A case study of an antibody Fv against a PaaI family thioesterase

The target is a PaaI family thioesterase from Pseudomonadota: MTPALAQAFLSENFAPWVLALNPTVTEIGERGTTLSIPITPELNRTGGIVSGQAITALADTAMVLACGGHLGAMTPVGTVTLDTQFLRPASGDGLRAVAEVTRAGRSMIFARCTVIAEPRGTPVAMATATFAR

The starting Fv, with heavy (H:) and light (L:) chains each numbered sequentially, is: VH: DVQLQESGPSLVKPSQTLSLTCSVTGDSLEYFDPSWIRKFPGNRLEYMGYVSYTGSTNYNPSLKSRISITRDTSKNQYYLDLNSVTTEDTATYYCANKQGEYWGQGTLVTVSA VL: DIVLTQSPATLSVTPGNSVSLSCRASQSVSKYLHWYQQKSHESPRLLIKFATILASGIPSRFSGSGSGTDFTLSINSVETEDFGMYFCQQQGDSPYTFGGGTKLEIK

Co-folded model of the target and the binder:
Amino acid sequence: MTPALAQAFLSENFAPWVLALNPTVTEIGERGTTLSIPITPELNRTGGIVSGQAITALADTAMVLACGGHLGAMTPVGTVTLDTQFLRPASGDGLRAVAEVTRAGRSMIFARCTVIAEPRGTPVAMATATFAR
Amino acid sequence: DVQLQESGPSLVKPSQTLSLTCSVTGDSLEYFDPSWIRKFPGNRLEYMGYVSYTGSTNYNPSLKSRISITRDTSKNQYYLDLNSVTTEDTATYYCANKQGEYWGQGTLVTVSA
Amino acid sequence: DIVLTQSPATLSVTPGNSVSLSCRASQSVSKYLHWYQQKSHESPRLLIKFATILASGIPSRFSGSGSGTDFTLSINSVETEDFGMYFCQQQGDSPYTFGGGTKLEIK
């Protein structure tokens, strides 16, 4: 599994509004997956900080890709739960979502994600999710 | 905010191991992906490899039997070990993050008898 | 290994004019192409990441375009501080590789 293959899967299988975040897979593998987006004015809410909706969409997408990275093959999964905690206001040049699978069972996959603001490297959100396979 | 600095010997004899340290300072380095790049005489750059924050390694196949990149997150340091060096390993060695946003100043290492 | 061929090897330009530097990959690297500047006695400086995204702190006169195998770095209205070496780098497949560089010099 390579970032280029995961990028193609992302482009072919995700909704246009998610792709409008301009996401780039920078790492994918059994141990973890990283997805990055630039911060643009379209992502900001009133007050000039990145909206929680953008952060949540990024984290969900990163964890879906992490399922494929962990399994060694991209397979559609369905999100069953998604919980996002916003730790601090998000601003900067970009966001980096660092996702990993914590457990993969026969029918369910459990994942977590930390969202990091760049260039400072500050965690701005944490998420957990469960997926049906 | 993030700063990288290489340290180690400037002269290494053939057949020895070249060992370099990269010291990292700045906010939140927990998700840093350490990498090493070298520049040969004549301006040719070579990506030696990286270790992801997960611990996964990605080494240049031309070096994989000789190279080790490791990290100590408690010290915010990471390391290059290159075994069995020859004069062809003479280069300026840079530490950087995988994405190339931060670079050390570079350290010239000469391999000579 | 993916070979990156940069052209021209040397580009002479009068400050104020615009230039384009080419990087061609031997096989597709998707968007995983980055551009660096390196001046004498300095470390490389990231200019453009993922073919088109301006790196933090880089002036807007720099821009990148392309995808797949053909990539271009453009400098609109070259300034005297822009002279130096320019390298492309791919991270689409291992091992990651650099181009041979383009020297931008004053005409």

None of these binders has been made or tested, and every structure and binding effect is a prediction.

The first variant applies H:Tyr31Ala, H:Tyr102Glu and L:Phe50Tyr to the starting design, the initial reference. H:Tyr31, in CDR-H1, covers the target's strand residues Val98, Thr114 and Ile116, and hydrogen-bonds to Thr114 and, through its backbone, Arg96. H:Tyr102 bonds to the Pro119 backbone, and L:Phe50 rests against Thr24 and Thr26. The variant is predicted to bind far more weakly and is discarded. It cannot be placed reliably on the target, perhaps because two contacting rings are lost together.

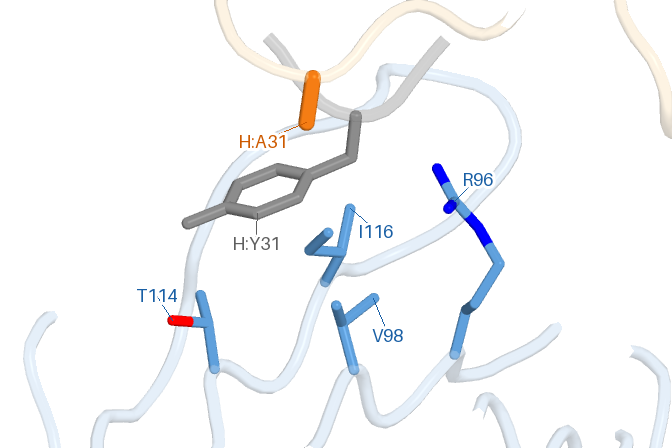
H:Tyr31Ala is laid onto the earlier pose beside Arg96, Val98, Thr114 and Ile116, with the old side chain gray, the new one orange and target residues blue. In every panel, a dashed line is a polar contact in that particular model; only those that persist from model to model count as bonds in the text.

H:Tyr31Val and L:Phe50Trp revisit two of those sites, together with H:Ser56Asp, where the serine only grazes Arg31. The edits are predicted to be tolerated, with no clear gain, and the reference stands. In a shifted pose, H:Val31 contacts Ile116 and forms a backbone hydrogen bond with Gly121, H:Asp56 makes a salt bridge with Arg31, and L:Trp50 extends to Ser36. These gains may offset the lost tyrosine contacts.

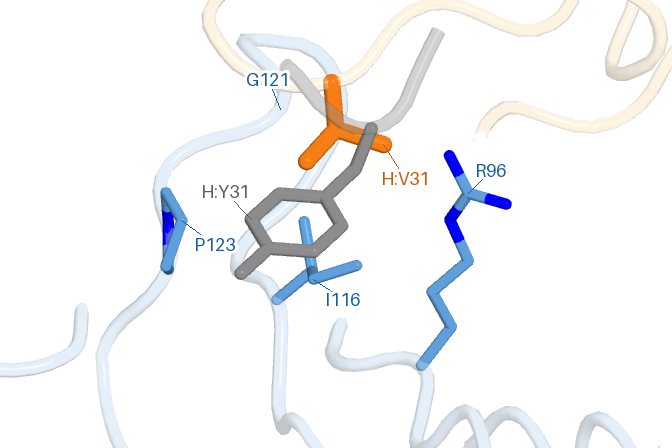
H:Tyr31Val is shown near Arg96, Ile116, Gly121 and Pro123, with the old binder laid onto the new pose.

The next variant combines H:Tyr53Phe, L:Tyr32Leu and L:Ile53Gln. H:Tyr53 lies against Val98, and L:Ile53 brushes Asn22. L:Tyr32, in CDR-L1, sits between a target helix and strand, touching Pro3, Ala4, Thr24 and Val25 and hydrogen-bonding to Gln7 and the Pro3 and Val25 backbones. This variant is predicted to bind much more tightly and becomes the reference. L:Leu32 touches only Pro3 and Thr26, while L:Gln53 remains peripheral. The pose shifts, H:Phe53 reaches Ile116, and H:Asp33 pairs with Arg96. The smaller leucine may let the whole Fv settle better, although no edit is isolated.

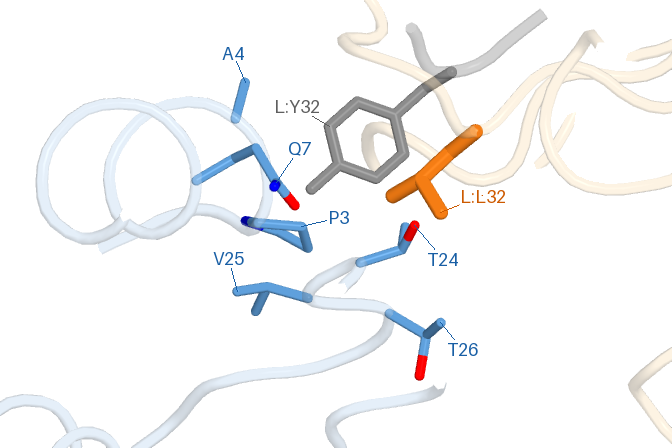
L:Tyr32Leu is shown among Pro3, Ala4, Gln7, Thr24, Val25 and Thr26.

H:Gln99Glu and L:Ala55Leu alter residues with no persistent target contact, while L:Ser30Asn alters one that touches the helix at Ala4. The set is predicted to improve binding and is carried forward. L:Asn30 reaches Gln7 as well as Ala4, and the neighboring L:Lys31 also gains Gln7, while the other two new residues make no lasting contact. Fuller coverage of the helix may contribute.

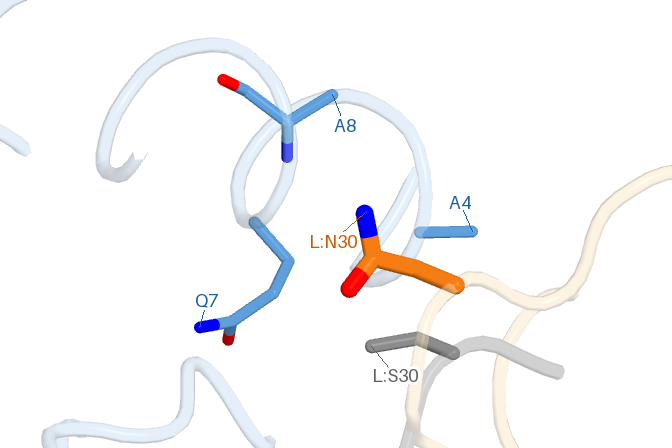
L:Ser30Asn is shown beside Ala4, Gln7 and Ala8.

H:Thr54Glu, at the fringe of Arg31, is tried with the reversion L:Asn30Ser and with L:Leu32Ile, where leucine now contacts Pro3, Ala4 and Thr24. The result is expected to be a weaker binder and is set aside. H:Glu54 forms no salt bridge, and L:Ser30 keeps both helix contacts, but L:Ile32 retains only Pro3. Branching close to the backbone may suit this recess less well than leucine's shape.

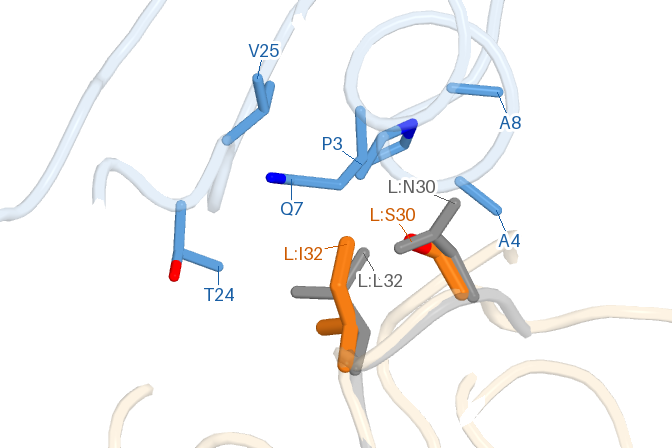
L:Leu32Ile and L:Asn30Ser are shown near Pro3, Ala4, Gln7, Thr24 and Val25.

Another variant carries H:Asp33Asn, L:Val29Leu and L:Phe50Tyr. H:Asp33 pairs with Arg96 but lies near the like-charged Glu27, L:Val29 skims Ala4, and L:Phe50 covers Thr24 and Thr26. The combination is predicted to impair binding, so the reference is kept. The light-chain replacements contact much as before, though L:Asn30 loses Ala4. H:Asn33 only grazes Arg96, suggesting that the salt bridge is worth more than relief from repulsion.

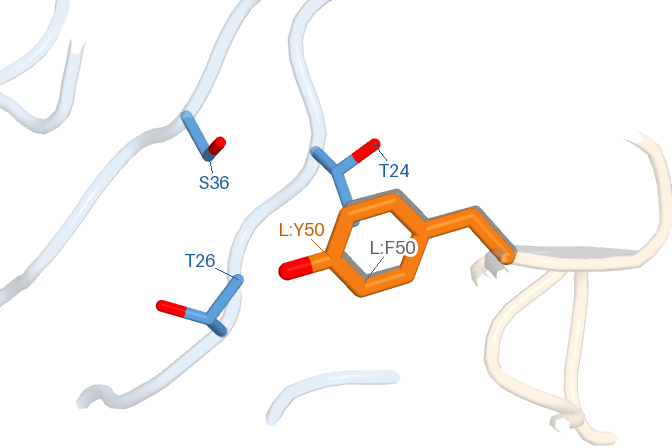
L:Phe50Tyr is shown against Thr24, Thr26 and Ser36.

In CDR-L3, L:Gly92His and L:Asp93Ala replace a glycine that bonds backbone to backbone with Ala4 and an aspartate that touches Thr2. The pair is predicted to be severely damaging and is dropped. No dependable binding mode emerges. Glycine permits close approach and unusual backbone angles, and histidine may prevent either.

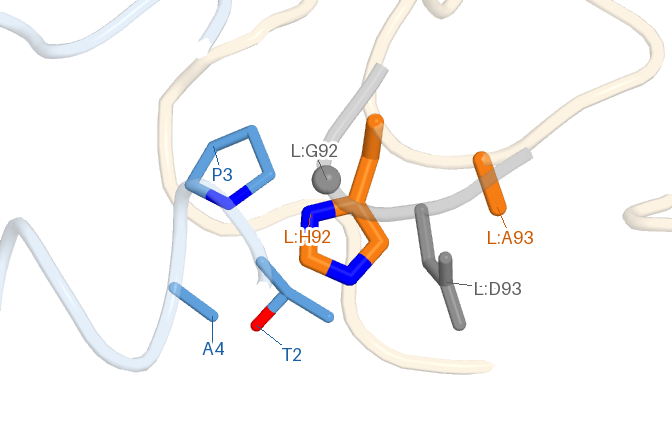
L:Gly92His and L:Asp93Ala are shown near Thr2, Pro3 and Ala4.

H:Lys98Arg, L:Asn30Gly and L:Gln53Trp come next. The lysine hydrogen-bonds to the Thr26 backbone, the asparagine contacts Ala4 and Gln7, and the glutamine skirts Asn22, Thr24 and Pro38. This variant is predicted to bind far more weakly and is not kept. H:Arg98 pairs with Glu27 instead, and L:Trp53 reaches Ile37, Pro38 and Gly94. However, L:Gly30 scarcely meets the helix, and CDR-L3 loses Thr2 and its bond to Ala4. The new contacts apparently cannot replace that hold.

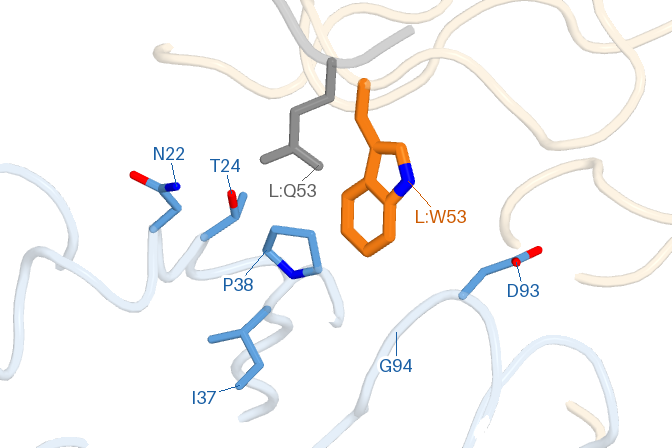
L:Gln53Trp is shown near Asn22, Thr24, Ile37, Pro38, Asp93 and Gly94.

The reversion L:Leu32Tyr, in the recess by Pro3, Ala4 and Thr24, is paired with L:Ser56Phe, where serine brushes the target's Asp93. A much weaker binder is expected, and the reference stays. Tyrosine recovers its hydrogen bonds and L:Phe56 lies against Asp93, while L:Asn30 loses Ala4. The added contacts do not explain the decline. Burying polar groups costs their bonds to water, which could count against either edit.

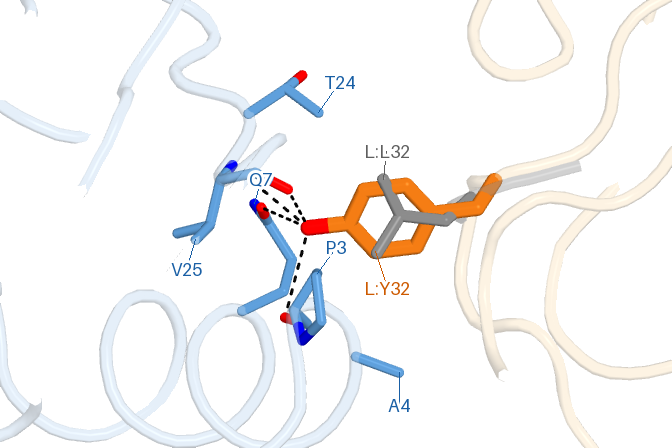
L:Leu32Tyr is shown among Pro3, Ala4, Gln7, Thr24 and Val25.

H:Ser28Asn changes a serine that touches Gly121 and bonds to its backbone, and L:Gly92Arg changes the glycine bonded to Ala4. Together they are predicted to impair binding greatly, and neither is adopted. H:Asn28 bonds to Thr122 instead. L:Arg92 loses the backbone bond, and L:Asn30 leaves both Ala4 and Gln7, consistent with a bulky side chain pushing the light chain off the helix.

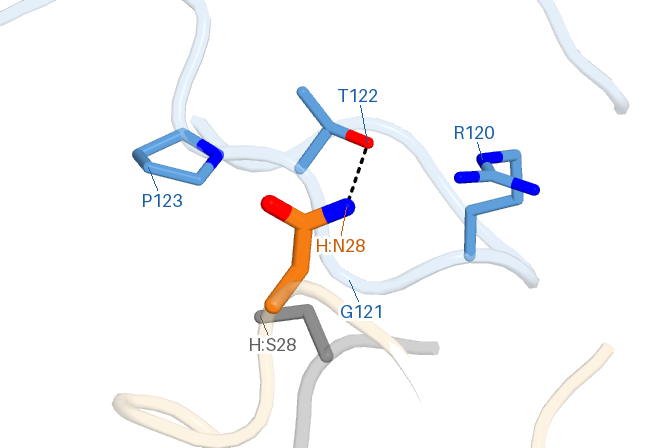
H:Ser28Asn is shown beside Arg120, Gly121, Thr122 and Pro123.

L:Gly92Phe, at the same glycine, accompanies H:Ser56Glu, where serine now hydrogen-bonds to Arg31. This pair is predicted to be highly damaging and is discarded. L:Phe92 touches Ala4 without the backbone bond, and L:Asn30 and L:Lys31 lose helix contacts. H:Glu56 bonds to the Arg31 backbone but presses its charge against Glu27. Crowding and repulsion may both contribute.

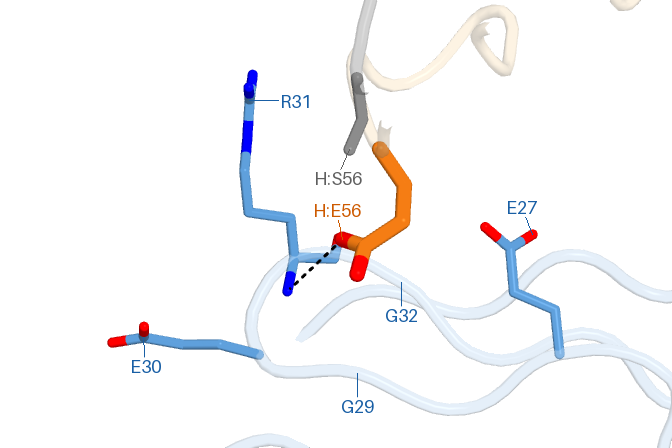
H:Ser56Glu is shown near Glu27, Gly29, Glu30, Arg31 and Gly32.

Within CDR-H2, H:Phe53Val removes a ring that rests on Val98, and H:Ser56Thr adds a methyl group to the serine bonded to Arg31. The edits are predicted to be advantageous, and this variant becomes the reference. H:Val53 has no persistent contact, while H:Thr56 nestles against Glu27 and hydrogen-bonds to it. H:Tyr31 regains its bond to Thr114, and L:Phe50 reaches Ser36. A neutral hydroxyl probably suits Glu27, and the smaller valine may leave H:Tyr31 more room.

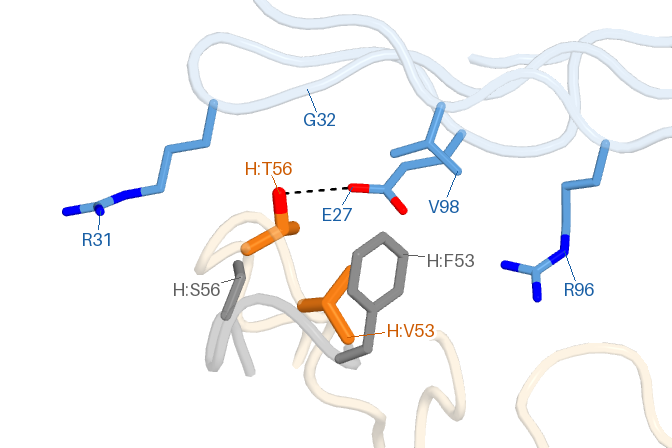
H:Ser56Thr and H:Phe53Val are shown near Glu27, Arg31, Arg96 and Val98.

H:Tyr31Gly, L:Val29Phe and L:Phe50Thr follow. The tyrosine spans Val98, Thr114, Ile116 and Pro123, the valine grazes Ala4, and the phenylalanine covers Thr24, Thr26 and Ser36. The variant is predicted to bind far more weakly and is set aside. The pose shifts, H:Gly31 makes only backbone bonds, and neither light-chain replacement holds a contact. Stripping both rings from the target's strands is the likely cost.

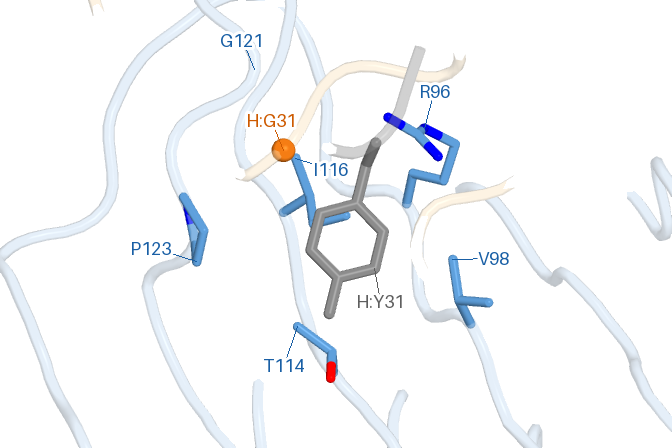
H:Tyr31Gly is shown by Arg96, Val98, Thr114, Ile116, Gly121 and Pro123.

H:Gly55Asp, L:Ser28Thr and L:Ser56Thr alter residues that lightly touch the target's Arg31, Ala4 and Asp93, respectively. They are predicted to impair binding severely, leaving the reference unchanged. L:Thr56 bonds to Asp93 and L:Thr28 stays marginal, but H:Asp55 finds no partner, and the bonds from H:Thr56 to Glu27 and H:Tyr31 to Thr114 disappear. The glycine may be needed to shape the CDR-H2 turn.

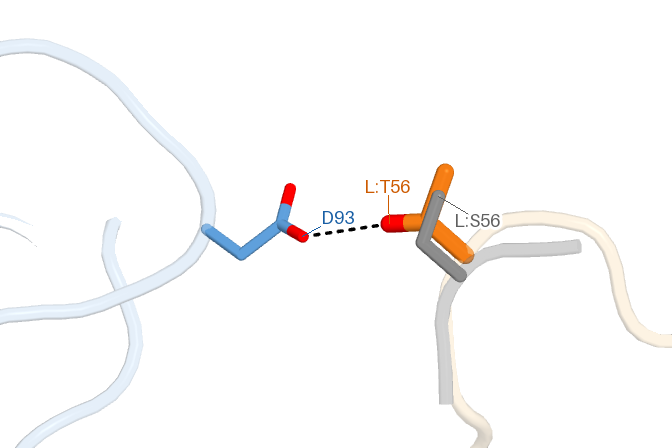
L:Ser56Thr is shown beside the target's Asp93.

The best design overall retains H:Tyr53Val, H:Ser56Thr, H:Gln99Glu, L:Ser30Asn, L:Tyr32Leu, L:Ile53Gln and L:Ala55Leu. Its interface is modelled with confidence, and it is predicted to bind much more tightly than the starting Fv: VH: DVQLQESGPSLVKPSQTLSLTCSVTGDSLEYFDPSWIRKFPGNRLEYMGYVSVTGTTNYNPSLKSRISITRDTSKNQYYLDLNSVTTEDTATYYCANKEGEYWGQGTLVTVSA VL: DIVLTQSPATLSVTPGNSVSLSCRASQSVNKLLHWYQQKSHESPRLLIKFATQLLSGIPSRFSGSGSGTDFTLSINSVETEDFGMYFCQQQGDSPYTFGGGTKLEIK

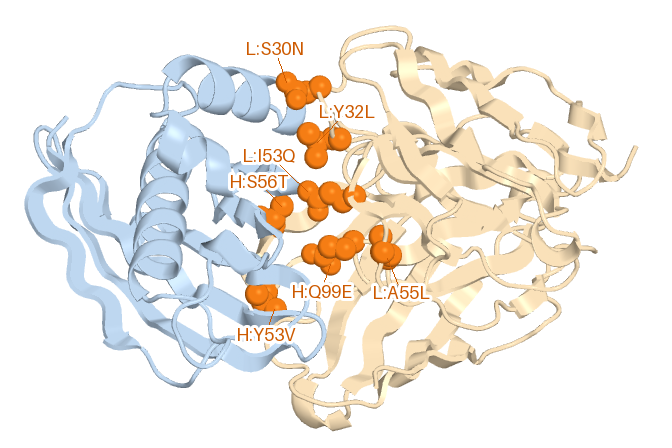
The final complex shows the target in pale blue, the binder in pale orange and side chains that differ from the start as orange spheres.

Because edits came in groups, preferences at single positions remain inferences. At the target's helix, the predictions favor a close fit, with L:Gly92 bonded to Ala4, L:Asn30 beside Gln7, and leucine rather than tyrosine or isoleucine at L:32. On the strands, they favor an aromatic ring at L:50 over Thr24 and Thr26, and H:Tyr31 over Val98, Thr114 and Ile116, although valine there is tolerated in a shifted pose. Glu27 suits a small neutral hydroxyl such as H:Thr56, and the Thr26 backbone takes a hydrogen bond from H:Lys98. Arg96 suits an acidic partner, supplied earlier by H:Asp33 and in the final model by H:Glu99.

The predictions disfavor bulk at L:92, alanine or glycine at H:31, aspartate in place of H:Gly55, and glutamate pressed against Glu27. Above all, they disfavor trading the hold on the helix for extra contacts at the rim.